# Design review of a nanobody against a Roseimaritima periplasmic protein

The starting design is a nanobody that sits against a mostly helical surface of a periplasmic protein from Roseimaritima. Every structure and effect described here comes from a computational prediction of the complex, not from measurement.

Target sequence: MPQLSLDECVSASLLRVCGADVVRDVRCESHEGKVTLTGSVSNREDLAMCGTVARTVPNVRSVDNQLTVADEA

Starting design: QVQLQESGGGVVGPGGSLRLACAFSGRFSSFEFVAWFRQTPGEERDFVAAIIMENGTESYGDFVEGRFTITRDNAKNTVNLQMNFLKPEDTADYYCAAAASLSAKRKKMYWGQGTQVTVSS

Structure prediction before any mutation:
């Protein structure tokens, strides 16, 4: 059976739900069920959406959402 | 537009229960997930729970510790949060949020106005 790592599963879900434009600069790492999101998104709503999507992926125990909002002014 | 309205907040004693409801208006079929967040003054919004609308997958924040249950009711266009064994630290404004798209636009987060939960004593 294929063995996608947890961070690969999270990245796939982020791409599917949020879309490529939202997640272009988003990185995902995992360790022992803890997922860390780094990078940037365009606004705080996309930041919240990415964090929530990551939490819904099977086997994710916690999410450390370190995403920042890029200046959009 | 998608509009969300929370209800069910109130005041209860420690160990009590409340059931929050999030009602939707607008186009339902574009929802990816519905989530509950909570916020106390001076703090960022904390994730409470989410449900994936397509398949019903549920997720909960660590502090929930099995005390809350998120459910959906397709017939009523609602998502509910059953809150049991409430503690004073659960006191907060609770917000319903949805990731949804309208008319094939990309998904965005939409928020309700919030409902206050107070666990006194």
């Amino acid at each position: 059976m294929p063995q996608l790592s947890l961070d690969e599963c999270v990245s796939a879900s982020l791409l599917r739900v949020c879309g490529a434009d939202v997640v272009r600069d988003v990185r995902c790492e995992s360790h022992e069920g803890k997922v860390t999101l780094t990078g940037s998104v365009s606004n705080r709503e996309d930041l919240a959406m990415c964090g929530t999507v990551a939490r819904t992926v099977p086997n994710v125990r916690s999410v450390d959402n370190q995403l920042t909002v890029a200046d959009e002014a | 537009q998608v509009q969300l309205q929370e209800s069910g907040g109130g005041v209860v004693g420690p160990g009590g229960s409340l059931r929050l409801a999030c009602a939707f208006s607008g186009r339902f079929s574009s929802f990816e997930f519905v989530a509950w967040f909570r916020q106390t003054p001076g703090e960022e919004r904390d994730f409470v729970a989410a449900i994936i609308m397509e398949n019903g997958t549920e997720s909960y924040g660590d502090f929930v510790e099995g005390r809350f249950t998120i459910t959906r009711d397709n017939a009523k266009n609602t998502v509910n949060l059953q809150m049991n064994f409430l503690k004073p630290e659960d006191t907060a404004d609770y917000y319903c949020a949805a990731a949804a798209s309208l008319s094939a636009k990309r998904k965005k987060m939409y928020w309700g106005q919030g409902t206050q939960v107070t666990v006194s004593s």

Numbering is sequential along each chain, not by an antibody scheme. The binder's F33 (CDR1) lies against target M49, T52 and V53, and its A99 and M109 (CDR3) also meet M49. Framework F47 rests on target T52 and R55, and framework W111 on target E45 and A48. In CDR2, I52 and S59 touch target T56, and S59 hydrogen-bonds to the backbone of target R55. Salt bridges join binder E32 to target R16 and binder R106 to target D46. Each variant is made from, and compared with, the working design, meaning the best binder so far.

Variant 1. A99→W with M109→I gives a large predicted loss. Both original side chains lie against target M49, and the variant has no reliable placement. Tryptophan may be too bulky for the space alanine occupies, or branched isoleucine may fit worse than flexible methionine, but the two effects cannot be separated.

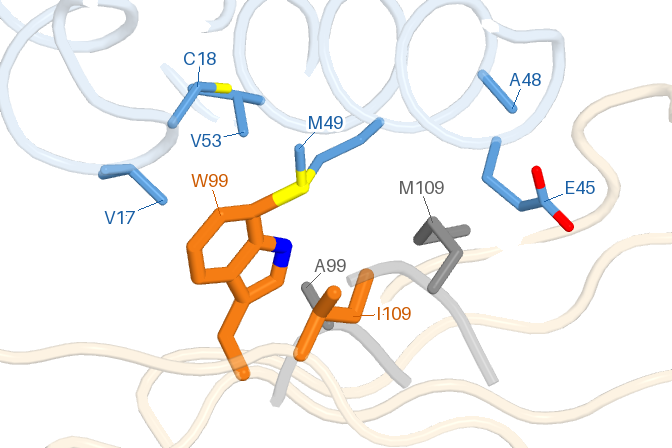
A99→W and M109→I near target E45, A48 and M49, with old side chains in gray, new ones in orange and target residues in blue. Each close-up shows one of several predicted models, with close polar atoms joined by dashes; the description keeps to bonds found in a majority of the models.

Variant 2. With I52→L and R106→E, predicted binding is weaker. Leucine still touches target T56, but glutamate keeps neither the arginine's salt bridge to target D46 nor its contact with target V22. The bridge from binder E32 to target R16 also goes. Reversing the charge beside an aspartate is a plausible cause, though leucine may contribute.

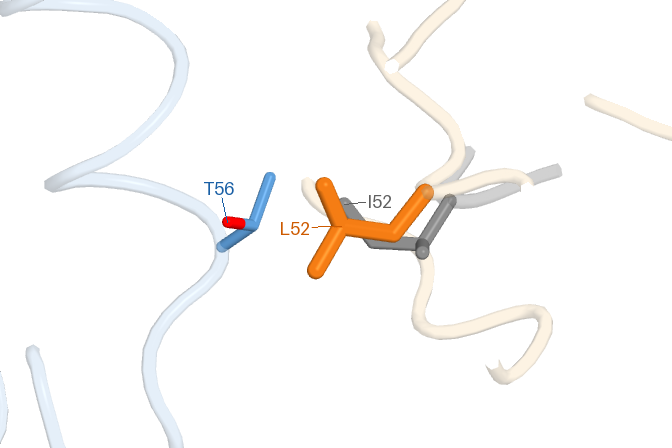
I52→L beside target T56.

Variant 3. Pairing I52→L with A99→S produces a predicted loss. Leucine now only grazes target T56, and serine has little contact with target M49. A polar hydroxyl may suit the methionine less well than alanine's methyl group does, although either loosened contact could matter.

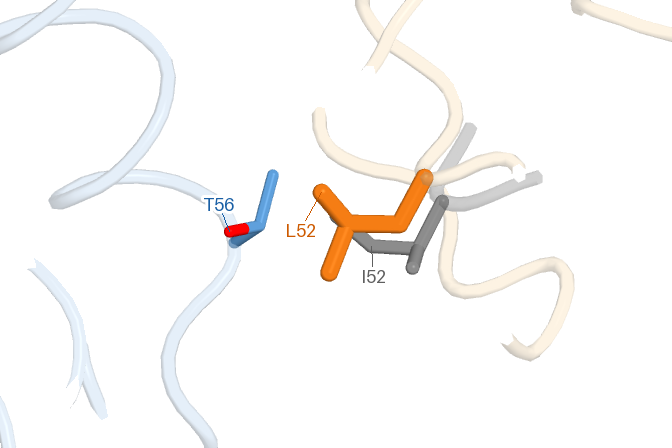
Binder position 52 with I52→L, next to target T56.

Variant 4. S59→D and M109→I make predicted binding much weaker. No dependable pose emerges. Aspartate may be unable to reproduce the serine's hydrogen bond to the backbone of target R55, while isoleucine may disturb the packing against target E45 and M49.

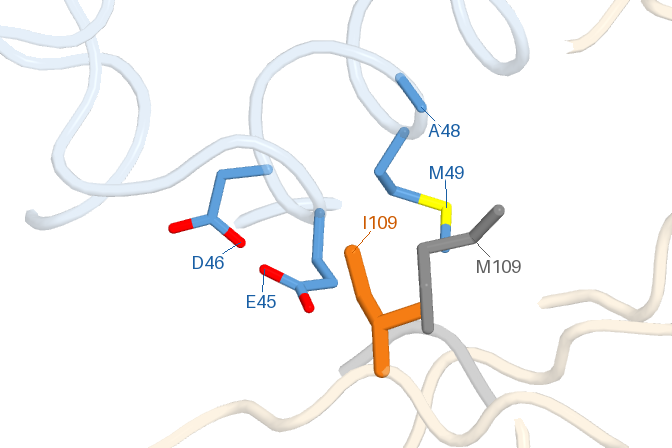
M109→I among target E45, D46, A48 and M49.

Variant 5. A35→W with A99→G brings a large predicted loss. The alanines originally brush target T52 and rest against target M49, respectively, and the variant cannot be placed with confidence. Tryptophan could crowd the target helix, while glycine removes a nonpolar contact and may loosen CDR3.

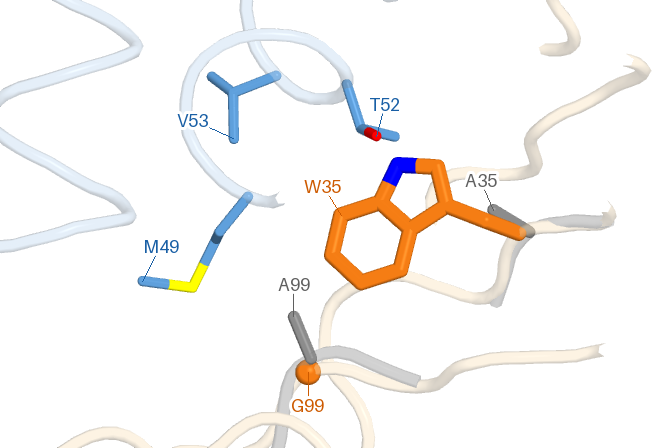
A35→W and A99→G, laid onto the working design's pose near target M49, T52 and V53.

Variant 6. Predicted binding is much weaker with F33→L and K107→L. The phenylalanine spans target M49, T52 and V53, whereas the lysine only skims target V17 and M49. Losing the broad aromatic face seems the likelier problem, but the variant's pose is too uncertain to show it.

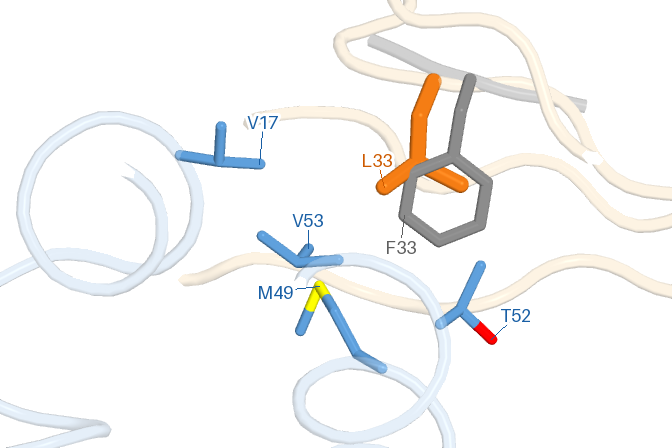
F33→L facing target V17, M49, T52 and V53.

Variant 7. I52→T with S101→R yields a predicted gain. Threonine keeps the contact with target T56, and position 101 has no consistent partner before or after. Elsewhere, binder K108 settles against target M49, which may help, but the contacts do not clearly explain the result. Both substitutions enter the working design.

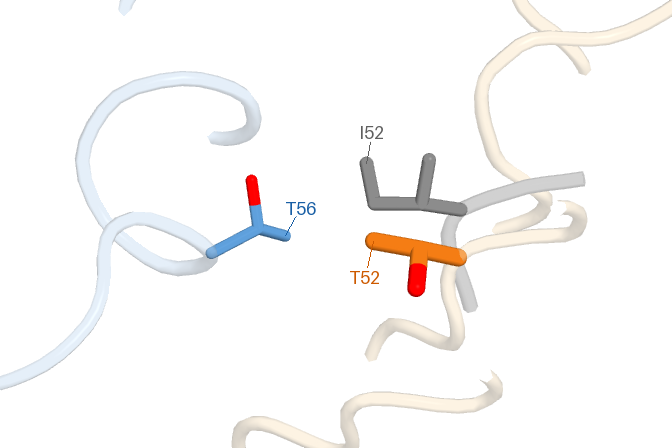
I52→T beside target T56.

Variant 8. F33→L and K108→R lead to weaker predicted binding. Leucine retains target T52 and V53 but no longer reaches target M49. Arginine gives up the lysine's contact with that same methionine and finds no lasting replacement. Reduced coverage of this nonpolar side chain is a reasonable explanation.

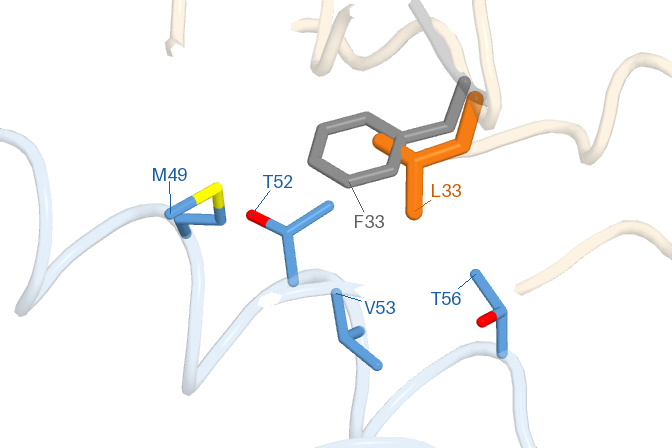
F33→L with target M49, T52, V53 and T56.

Variant 9. Combining K108→I with M109→R causes a large predicted loss. The binder shifts, bringing its F33 onto target T56. R109 stays against target M49 and forms a salt bridge with target D46, while I108 scarcely reaches the methionine. The new bridge may not repay the cost of putting a charge beside a nonpolar patch and loosening the neighboring contact.

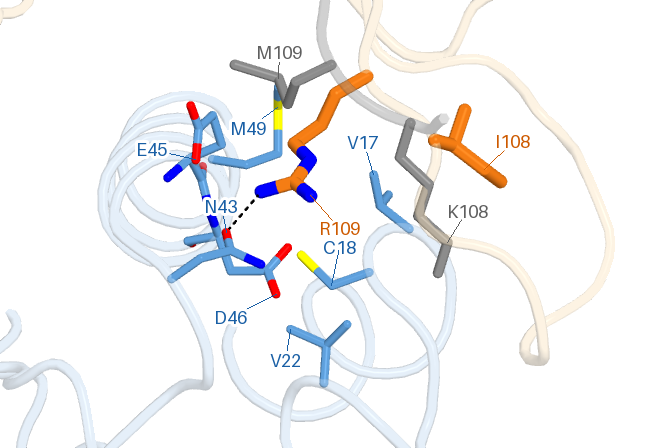
K108→I and M109→R near target E45, D46 and M49.

Variant 10. With F33→W and A35→D, predicted binding is much weaker. Tryptophan keeps the phenylalanine's partners and adds target V17, which binder K107 also reaches, and aspartate hydrogen-bonds to target T52. However, binder E32 loses target R16 and V17, and binder K108 leaves target M49. The larger ring may displace its neighbors, and partly burying an aspartate may be costly.

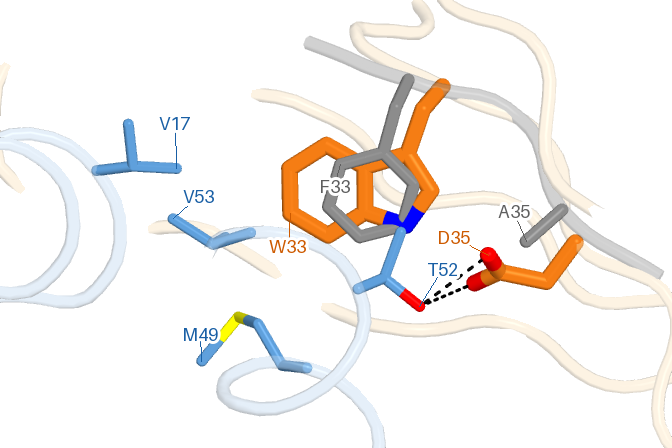
F33→W and A35→D opposite target V17, M49, T52 and V53.

Variant 11. E32→Q plus G56→D results in a predicted loss. Glutamine still meets target V17 but, being neutral, cannot form the salt bridge with target R16. Binder position 56 has no stable contact in either form. Binder K107 gains target C18 as K108 loses target M49, so the missing bridge is only one possible cause.

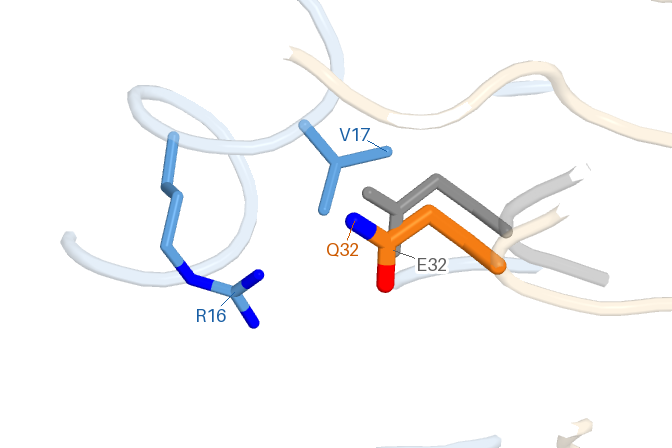
E32→Q beside target R16 and V17.

Variant 12. F33→L with T57→I weakens predicted binding. The pose moves, with I57 reaching target P58 and binder K107 meeting target V17 and C18. Binder positions 33 and 108 both lose target M49, as in variant 8, which again suggests that covering it matters. Binder R101 also approaches target R16, where the positive charges may repel.

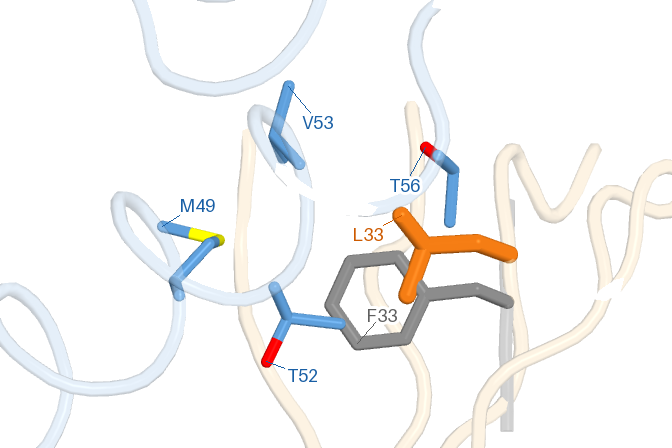
F33→L alongside target M49, T52, V53 and T56.

Variant 13. F33→Y and T57→H give a large predicted loss. There is no trustworthy pose to inspect. The original threonine has only marginal contact with target T56, so suspicion falls on adding a hydroxyl to the ring beside target M49 and V53, though histidine cannot be excluded.

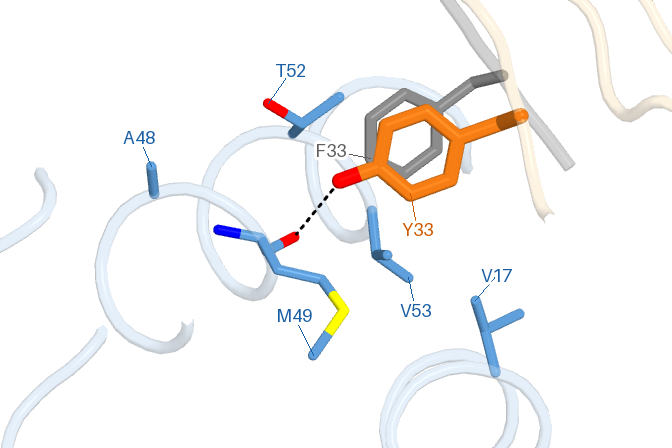
F33→Y near target A48, M49, T52 and V53.

Variant 14. When F33→Y is paired with T52→P, predicted binding is much weaker. The placement is again uncertain. Proline could distort CDR2 where the binder's threonine meets target T56. Tyrosine's presence in both this variant and the previous one counts against it, without isolating its effect.

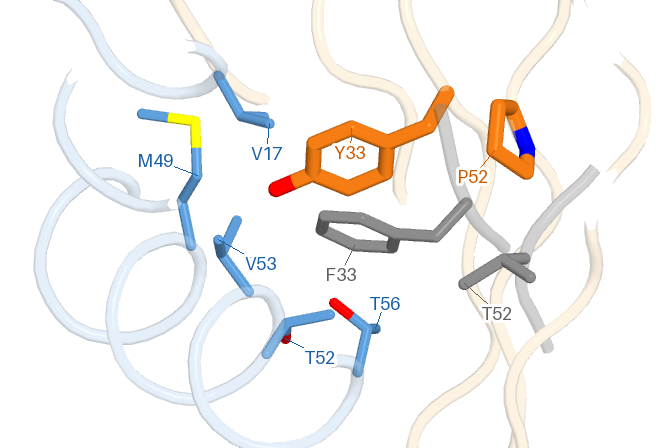
Binder F33→Y and T52→P, with target M49, T52, V53 and T56.

Variant 15. F33→G together with M109→V produces a large predicted loss. The variant finds no convincing position on the target. Glycine removes the ring and valine shortens the reach of position 109, probably stripping away much of the packing around target M49.

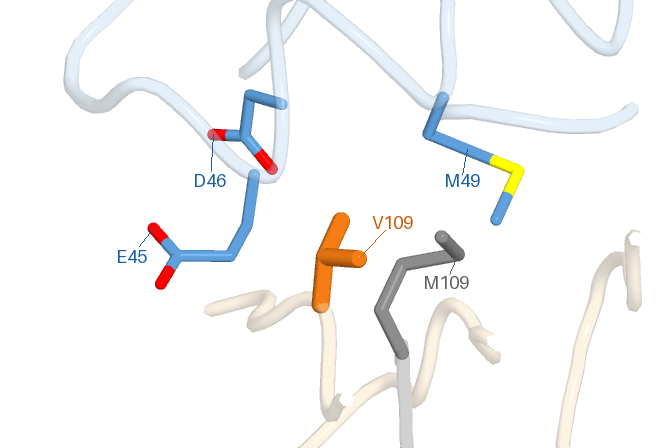
M109→V next to target E45, D46 and M49.

Variant 16. With K107→A and K108→R, predicted binding is stronger. The lysine at 107 only brushes target E45, whereas in the shifted pose alanine nestles against target C18 and M49 and makes a backbone-to-backbone hydrogen bond with C18. Binder R101 now bonds to the backbone of target R16 and V17, and the backbone of binder K105 pairs with that of target A20. R108 touches target E45 and M49 only lightly, and binder W111 leaves target A48. The small alanine plausibly lets CDR3 approach more closely, though neither substitution is tested alone. Both are carried forward.

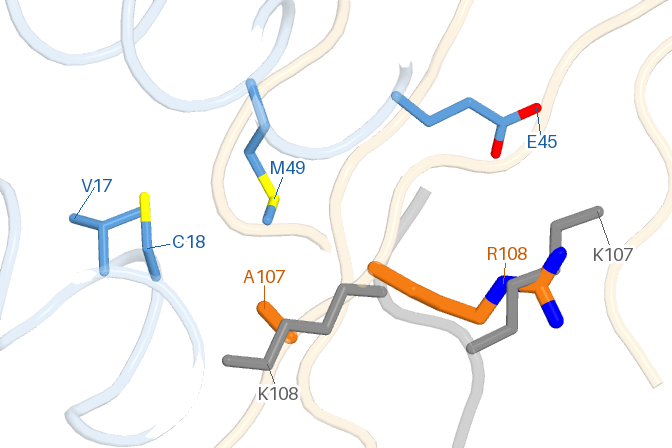
K107→A and K108→R near target V17, C18, E45 and M49, with the previous binder laid onto the new pose.

The best design overall is variant 16, which carries I52→T, S101→R, K107→A and K108→R. Its predicted binding is much stronger than that of the starting design, and its interface is modelled with confidence.

Final design: QVQLQESGGGVVGPGGSLRLACAFSGRFSSFEFVAWFRQTPGEERDFVAAITMENGTESYGDFVEGRFTITRDNAKNTVNLQMNFLKPEDTADYYCAAAARLSAKRARMYWGQGTQVTVSS

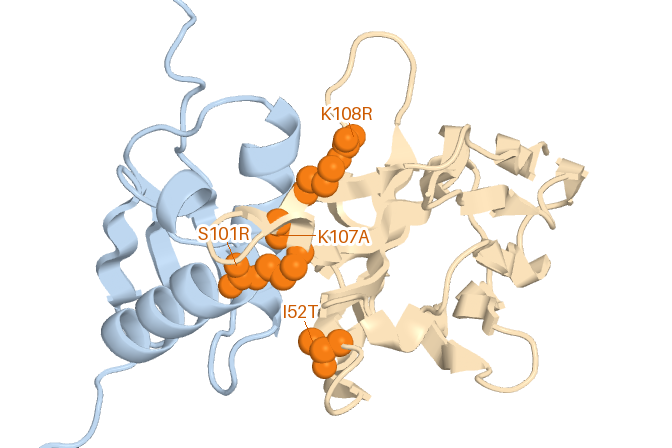
The final complex, with the target in pale blue, the binder in pale orange and side chains that differ from the start as orange spheres.

The predictions favor a binder that surrounds target M49 with closely fitting nonpolar side chains: phenylalanine at 33, which also covers target T52 and V53, alanine at 99 and 107, and methionine at 109. Every variant that alters 33, 99 or 109 shows a predicted loss, although each carries two substitutions. The predictions also favor a CDR3 that hydrogen-bonds to the target backbone between R16 and D21, through binder R101 and the backbones of K105 and A107.

Around this center, the favored design keeps arginine at 106 for target D46, aromatic F47 and small, polar S59 for target R55, and threonine at 52 for target T56. Binder E44 and E54 form salt bridges with target R44 and R16, respectively, while binder E32 retains only its contact with target V17. The changes to avoid, on this paired evidence, are resizing or adding polarity to the ring at binder position 33, bulk at 35 or 99, acidic residues at 35, 59 or 106, and branching or charge at 109. An added contact alone is a poor guide, since several variants gain one while loosening their hold on target M49 and have weaker predicted binding.